Designing a minibinder against PaaI

The target was PaaI, a subunit of phenylacetate-CoA oxygenase from Bacteroidota, and the sequence used may represent one domain of the protein.

Target sequence: MDKDLLNYTIRLGDNCLVLGQRMSMWCSNGPTLEEDIALANISLDLFGQATAFYSFAEEIDNKNTADDIAFKRDANKFSNYLIVELDNTNFGFTIVRNFLFDCYQFLFYERLKKSDCKNLSDIAYKSIKEVKYHLRHSTNWLIRLGDGTDQSNRKVQNALNEIWKLQRTF

Starting binder, 78 residues: SNHPYPPTQYLLLIYFMFQDKLETGKSMQEFKDKVGEILRANGFTDDQIQRIHDILDGVNSLDDFREKAGEILRILEE

Modelled complex:
């Protein structure tokens, strides 16, 4: 098994784990209990995707367990996209960050399902259903915030502007 | 088995919520209350939640959590 596939697989898992971590930190700070539970469930979905990738990485390398990869690495060992490690500054920012990631992940998993690598295509096939729900959630909130008060609209616009600047660092 | 997610995913959630508690200075009670609300919403019983809370009362660091993770996982697996 080549090391490029191993590193790629861990990177895919790292994006999911880091975003899941960010969402779990936010679930105590949501606007309502119902939203806290929704954010926790999104975190749980992302952790499932991460552990699926890490389980495949364990098969490739046979050196570290999926739990070792998920629980025991220092933050500086993760190979994730910058967008998933952005701090949760406010709810509008969180929603915009998630929307852009969800859009990317949906398109990415649509391509990954067609991969010659059976393990990766199976993970993508199973996971895209969760990403569709995450995208629906982030889209619904984006619409609500954009159509809300002038303040909530401005926070969404500011978040889009800030994350758009970072898009070029992917 | 009767929960929407495998037990290890709940363990990861609780782990990262505990990390957030340590980093932000939230109280053990605030952390435990939120964990309990999420687990109850996911079908865990009050008995399972209370037993997890009792373990968490003795956890003061991420290393402590890792030492107790197996006990928490066994409760989540019930």
């Amino acid at each position: 098994m080549d090391k490029d596939l191993l590193n790629y697989t861990i990177r895919l898992g790292d994006n999911c784990l880091v975003l899941g971590q960010r969402m779990s930190m936010w679930c105590s700070n949501g606007p309502t209990l119902e939203e806290d539970i929704a954010l926790a469930n999104i975190s749980l979905d992302l952790f499932g995707q991460a552990t699926a990738f890490y389980s495949f990485a364990e098969e490739i390398d046979n050196k570290n367990t999926a739990d070792d990869i998920a629980f025991k690495r220092d933050a500086n060992k993760f190979s994730n996209y910058l967008i998933v490690e952005l701090d949760n500054t406010n709810f509008g920012f969180t929603i915009v960050r998630n929307f852009l990631f969800d859009c990317y992940q949906f398109l990415f998993y649509e391509r990954l399902k067609k991969s010659d690598c059976k393990n990766l295509s199976d993970i993508a096939y199973k996971s895209i259903k969760e990403v569709k729900y995450h995208l629906r959630h982030s889209t619904n909130w984006l619409i609500r915030l954009g159509d809300g008060t002038d303040q909530s609209n401005r926070k969404v616009q500011n978040a889009l502007n800030e994350i758009w600047k970072l898009q070029r660092t992917f | 088995s009767n929960h929407p997610y495998p037990p290890t995913q709940y363990l990861l959630l609780i782990y990262f919520m505990f990390q957030d508690k340590l980093e932000t200075g939230k109280s053990m009670q605030e952390f435990k209350d939120k964990v309990g609300e999420i687990l109850r919403a996911n079908g865990f019983t009050d008995d399972q939640i209370q037993r997890i809370h009792d373990i968490l009362d003795g956890v003061n660091s991420l290393d402590d959590f890792r030492e107790k993770a197996g006990e928490i996982l066994r409760i989540l697996e019930e």

The site lay on the target's helices. It offered nonpolar side chains such as L17, I37, L44, F47 and F71, polar ones such as Q21, S28, N41 and T51, and the acids D36, D45 and D67. The binder met it mainly with helices 1 and 2 and the loop preceding helix 1. Every structure and outcome described here was computed, and no affinity was measured. Each trial edited the binder that scored best at the time, called the current lead, and was compared with it.

1. The first trial changed Y to R at position 5, L to V at position 13 and K to E at position 34. The variant scored far below the starting design. No reliable binding arrangement was predicted, so only the old contacts could be examined. The binder's Y5, in the loop, had hydrogen-bonded to the target's D45 and N41 backbone. Its L13, in helix 1, had rested against the target's S24, L44 and F47, and its K34, in helix 2, had formed a salt bridge with the target's D36. Valine has less reach than leucine, and glutamate would put a negative charge near an acid, but the loss could not be assigned to one edit.

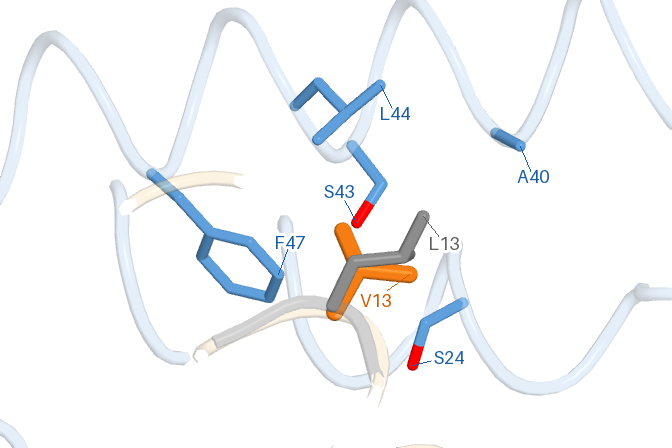
L to V at binder position 13, near the target's S24, L44 and F47, with the old side chain gray, the new one orange and target residues blue. In every panel, a dashed line is a polar contact in that particular model; the text goes by what most predictions agree on, which may be fewer bonds.

2. Next came F to K at position 16 and E to D at position 23, both in helix 1. The modelled interface deteriorated. The binder's F16 had lain against the target's L17, Q21 and F47, and lysine kept those neighbors while adding a hydrogen bond to Q21. The binder's E23 had only grazed the target's M25, and aspartate made no consistent contact. Elsewhere, the binder's Y15 gained a bond to the target's F71 backbone, and its E37 came close to the like charge of the target's D36. A charged chain was plausibly a poor substitute for a ring beside L17 and F47, although the paired edits left this uncertain.

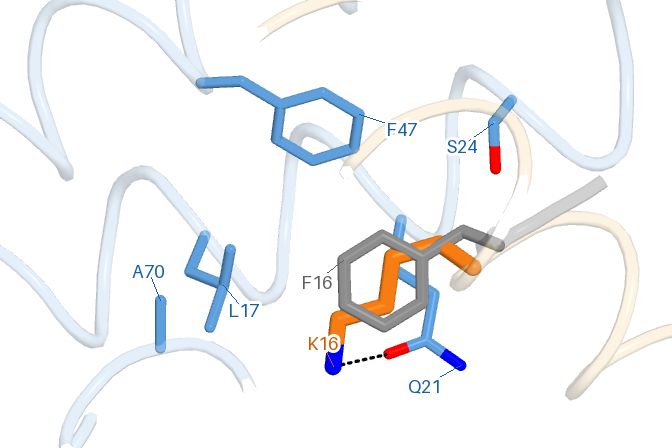
F to K at binder position 16, with the target's L17, Q21 and F47.

3. A single edit in helix 2, I to V at position 38, scored below the current lead. Isoleucine had touched both C27 and A40 of the target, whereas valine, shorter by one carbon, reached only A40. The hydrogen bond between the binder's Q19 and the target's Q21 also disappeared. The extra carbon probably helped to fill the space beside C27.

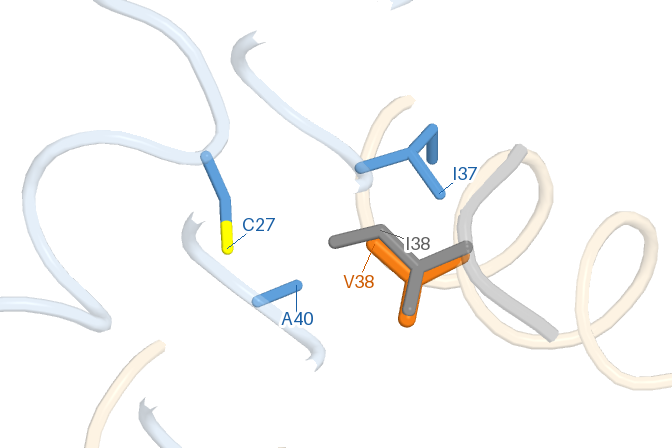
I to V at binder position 38, with the target's C27, I37 and A40.

4. With K to Y at position 34, the modelled interface deteriorated sharply. Lysine had leaned on the target's S28 and paired with its D36. Tyrosine lay against C27 and S28 and hydrogen-bonded to the S28 backbone, but could not form the salt bridge. The binder's K26 gained a bond to the target's S28, while its Q19 lost the bond to Q21. The new neutral contacts apparently did not make up for the charge pair.

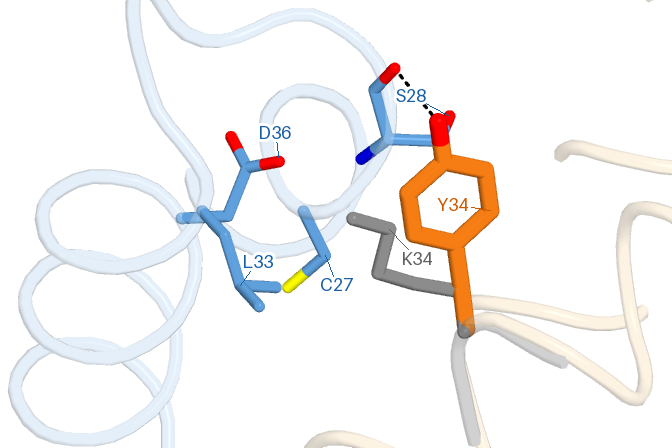
K to Y at binder position 34, with the target's C27, S28 and D36.

5. The same site then received K to F at position 34, and the design scored below the current lead. Phenylalanine contacted the target's C27, S28 and D36, again without a salt bridge. The binder's K26 and Q19 behaved as in trial 4, and its I38 gained contact with the target's I37. Both rings had removed the positive charge facing D36, which suggested that this charge mattered. The contacts did not explain why tyrosine had cost more.

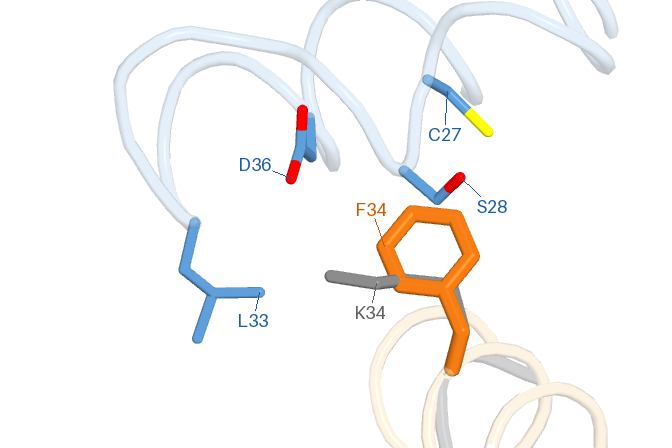
K to F at binder position 34, with the target's C27, S28 and D36.

6. This trial combined Y to F at position 5, A to W at position 41 and R to V at position 66. It scored far below the current lead, and the prediction did not settle on a placement for the binder. Phenylalanine lacked the hydroxyl of the binder's Y5, which had bonded to the target's N41 and D45. Tryptophan added much bulk in helix 2, where alanine had sat against the target's I37. Valine replaced the helix 4 arginine that had bonded to the target's F71 backbone. Any of these could have been responsible.

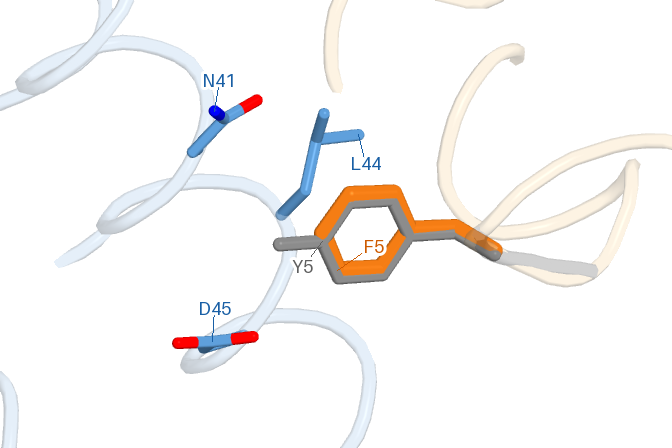
Y to F at binder position 5, with the target's N41, L44 and D45.

7. The edits were Y to I at position 5 and L to Y at position 12. The result fell far below the current lead, again without a dependable model of the complex. Isoleucine could not supply the side-chain hydrogen bonds that tyrosine had made to the target's N41 and D45. The binder's L12, in helix 1, had touched the target's F47 and F71, but how a tyrosine sat there could not be judged from this trial.

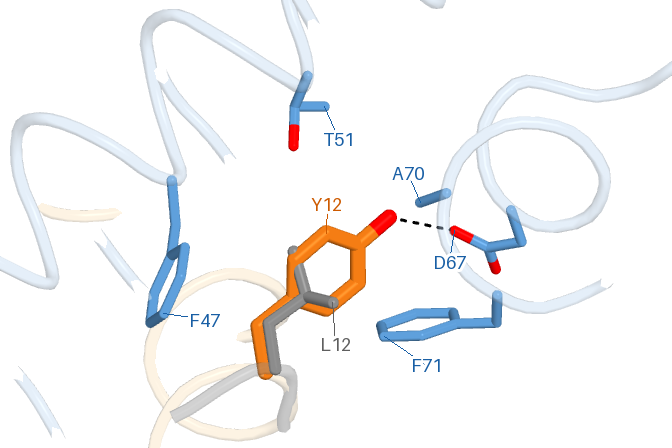
L to Y at binder position 12, with the target's F47, D67 and F71.

8. Y to M at position 5 was paired with L to W at position 12, and the modelled interface deteriorated. Methionine kept contact with the target's L44 but lost the bonds to N41 and D45. Tryptophan extended beyond the target's F47 and F71 to L17, T51, Y54 and A70, and hydrogen-bonded to D67. The binder's Q9 traded its bond to the target's L44 backbone for one to T51, and its Q19 lost the bond to Q21. There was evidently room for a ring at position 12, though any benefit may have been outweighed by the losses at position 5.

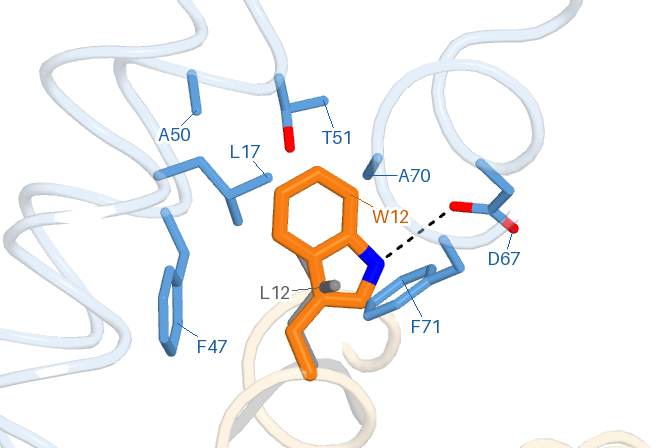
L to W at binder position 12, with the target's L17, F47, D67 and F71.

9. This trial made L to Y at position 12 and N to Y at position 42. The modelled interface improved, and the variant became the current lead. The binder's Y12 kept the target's F47 and F71 as neighbors, added L17 and A70, and hydrogen-bonded to D67. In helix 2, asparagine had only brushed the target's N41 and L44, whereas Y42 lay against A40 and L44 and bonded to both the side chain and backbone of N41. Tyrosine seemed to suit both places, where a nonpolar surface adjoined a polar partner, but neither edit was tested alone. Since Y12 had also appeared in trial 7, that loss probably reflected isoleucine at position 5, or else Y12 needed the support of Y42.

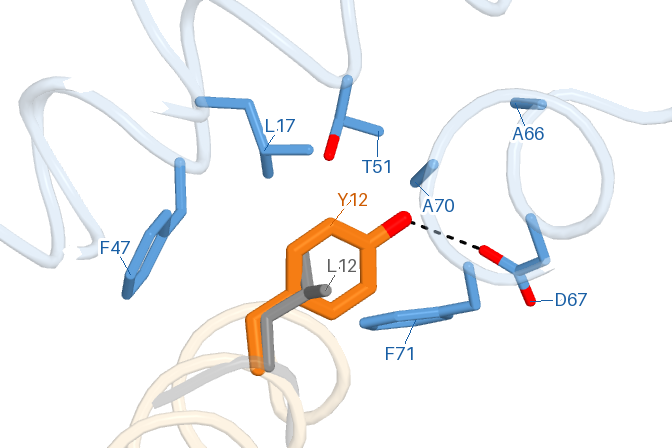
L to Y at binder position 12, with the target's L17, F47, D67, A70 and F71.

10. Q to S at position 9, in helix 1, scored above the current lead and was carried forward with both new tyrosines. Glutamine had bonded to the target's L44 backbone and rested against F47 and G48. Serine touched L44 and bonded to the backbones of both L44 and G48. The binder's T8 gained contact with the target's T51, while its Y5 lost the bond to D45 and switched from the backbone of N41 to its side chain. Glycine leaves a helix backbone exposed, so a short hydroxyl side chain probably fitted more closely here.

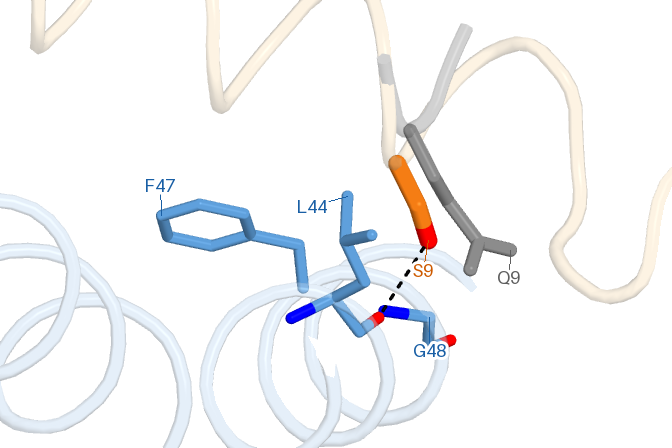
Q to S at binder position 9, with the target's L44, F47 and G48.

11. The edits were Y to H at position 5, E to I at position 37 and A to D at position 41. The modelled interface improved, and all three entered the current lead. Histidine kept the hydrogen bond to the target's N41 and restored one to D45, while lying against L44 and D45. In helix 2, position 37 had no persistent target contact before or after, and position 41 went from none to a slight touch on the target's I37. The binder's M17 also regained contact with the target's C27. Histidine offered the most direct explanation, since its ring nitrogens can donate or accept hydrogen bonds, but its contribution was not isolated.

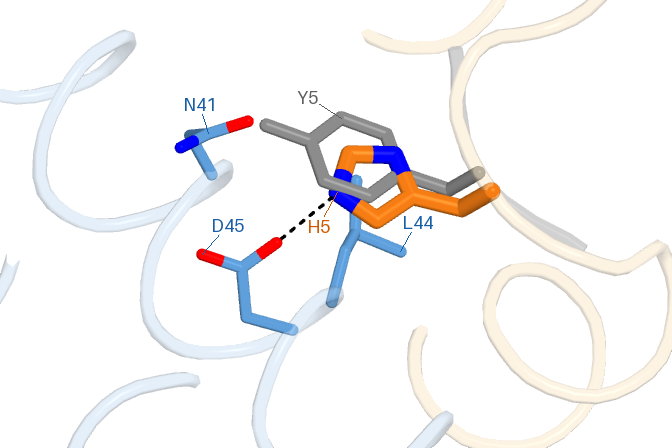
Y to H at binder position 5, with the target's N41, L44 and D45.

12. H to F at position 5, together with Y to F at position 42, scored far below the current lead. Both phenylalanines stayed against the target's N41 and L44, and the binder's F5 also touched D45. However, neither could make the hydrogen bonds that H5 had made to N41 and D45, or Y42 to N41. Ring contact alone appeared insufficient in this polar region, though the cost could not be divided between the edits.

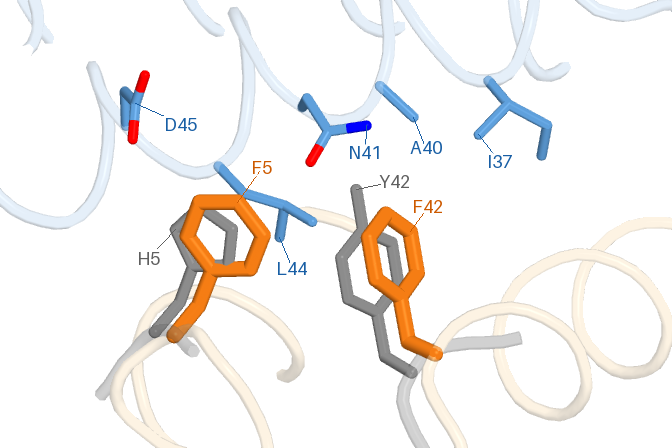
H to F at binder position 5 and Y to F at position 42, with the target's N41, L44 and D45.

13. With H to Y at position 5 and Y to H at position 42, the modelled interface deteriorated greatly. Tyrosine bonded to the target's D45 and to the backbone of N41, in place of its side chain. The binder's H42 still bonded to N41 but no longer covered the target's L44, and its R66 lost its packing against the target's F71. Tyrosine had served at position 5 in earlier leads, so suspicion fell on the smaller ring at position 42. The contacts only partly explained so large a drop.

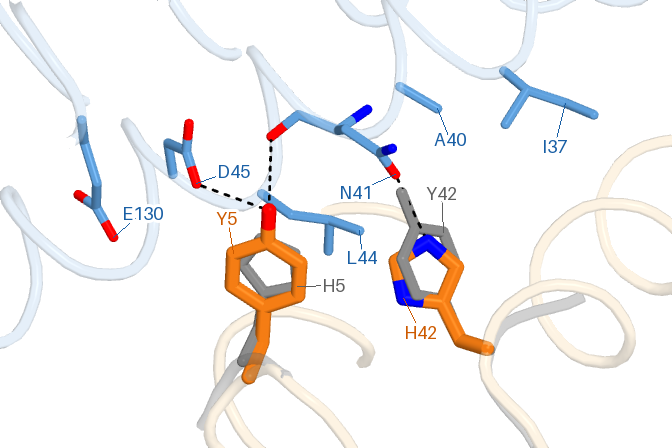
H to Y at binder position 5 and Y to H at position 42, with the target's N41, L44 and D45.

14. S to D at position 9 and Y to R at position 12 gave a design that scored far below the current lead. Aspartate touched the target's F47 but lost serine's bonds to the L44 and G48 backbone, as might be expected of a carboxylate, which normally cannot donate to carbonyl oxygens. Arginine remained beside the target's L17, F47 and F71 but lost A70 and made no bond to D67, despite the opposite charge. The binder's H5 also lost the target's D45, and its L13 lost F47. Either new charge may have shifted helix 1.

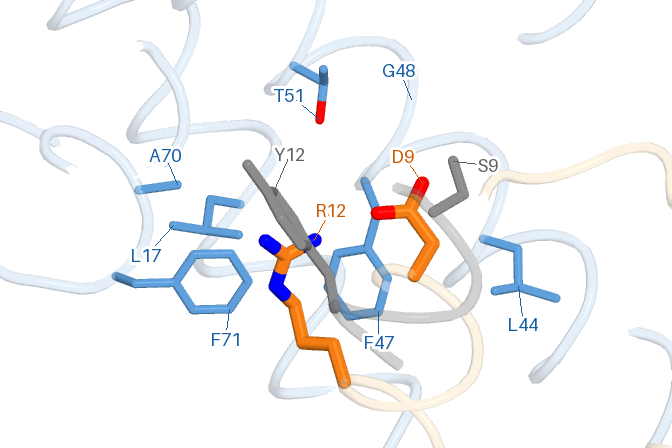
S to D at binder position 9 and Y to R at position 12, with the target's L44, F47, G48 and F71.

15. On its own, F to L at position 16 scored far below the current lead, and no trustworthy bound arrangement emerged. Phenylalanine had spanned the target's L17, Q21 and F47. Leucine is also nonpolar, so the result suggested that the size or flat shape of the ring mattered. This agreed with trial 2, where lysine had replaced the same ring.

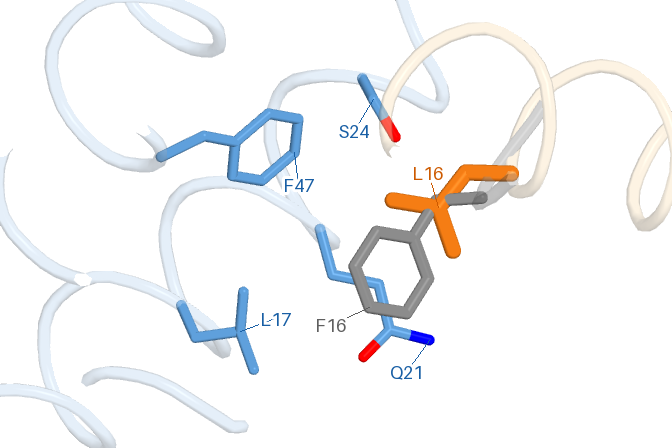
F to L at binder position 16, with the target's L17, Q21 and F47.

The best design overall came from trial 11. It carried the new binder residues H5, S9, Y12, I37, D41 and Y42, and scored far above the start, with a confidently predicted interface.

Final sequence: SNHPHPPTSYLYLIYFMFQDKLETGKSMQEFKDKVGIILRDYGFTDDQIQRIHDILDGVNSLDDFREKAGEILRILEE

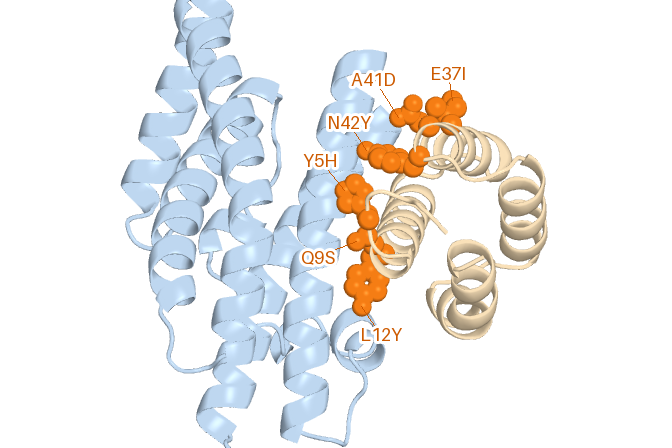
The whole final complex, with the target pale blue, the binder pale orange and the side chains that differ from the start as orange spheres.

The predictions favored a binder that covered the target's nonpolar surface and supplied hydrogen bonds at its edges. In helix 1, this meant phenylalanine at position 16 against the target's L17 and F47, and a small serine at position 9 for the L44 and G48 backbone. The best design also had tyrosine at position 12, reaching the target's F47, F71 and D67, and kept leucine at position 13. Around the target's N41, L44 and D45, the favored pairing was histidine at binder position 5 and tyrosine at position 42, both rings able to hydrogen-bond. Helix 2 did best with lysine at position 34 facing the target's D36 and isoleucine at position 38 reaching C27.

The clearest changes to avoid, each tested alone, were leucine at binder position 16, tyrosine or phenylalanine at position 34, and valine at position 38. Evidence from combined edits also weighed against nonpolar residues at position 5, replacing the tyrosine at position 42, and charges at positions 9, 12 and 16.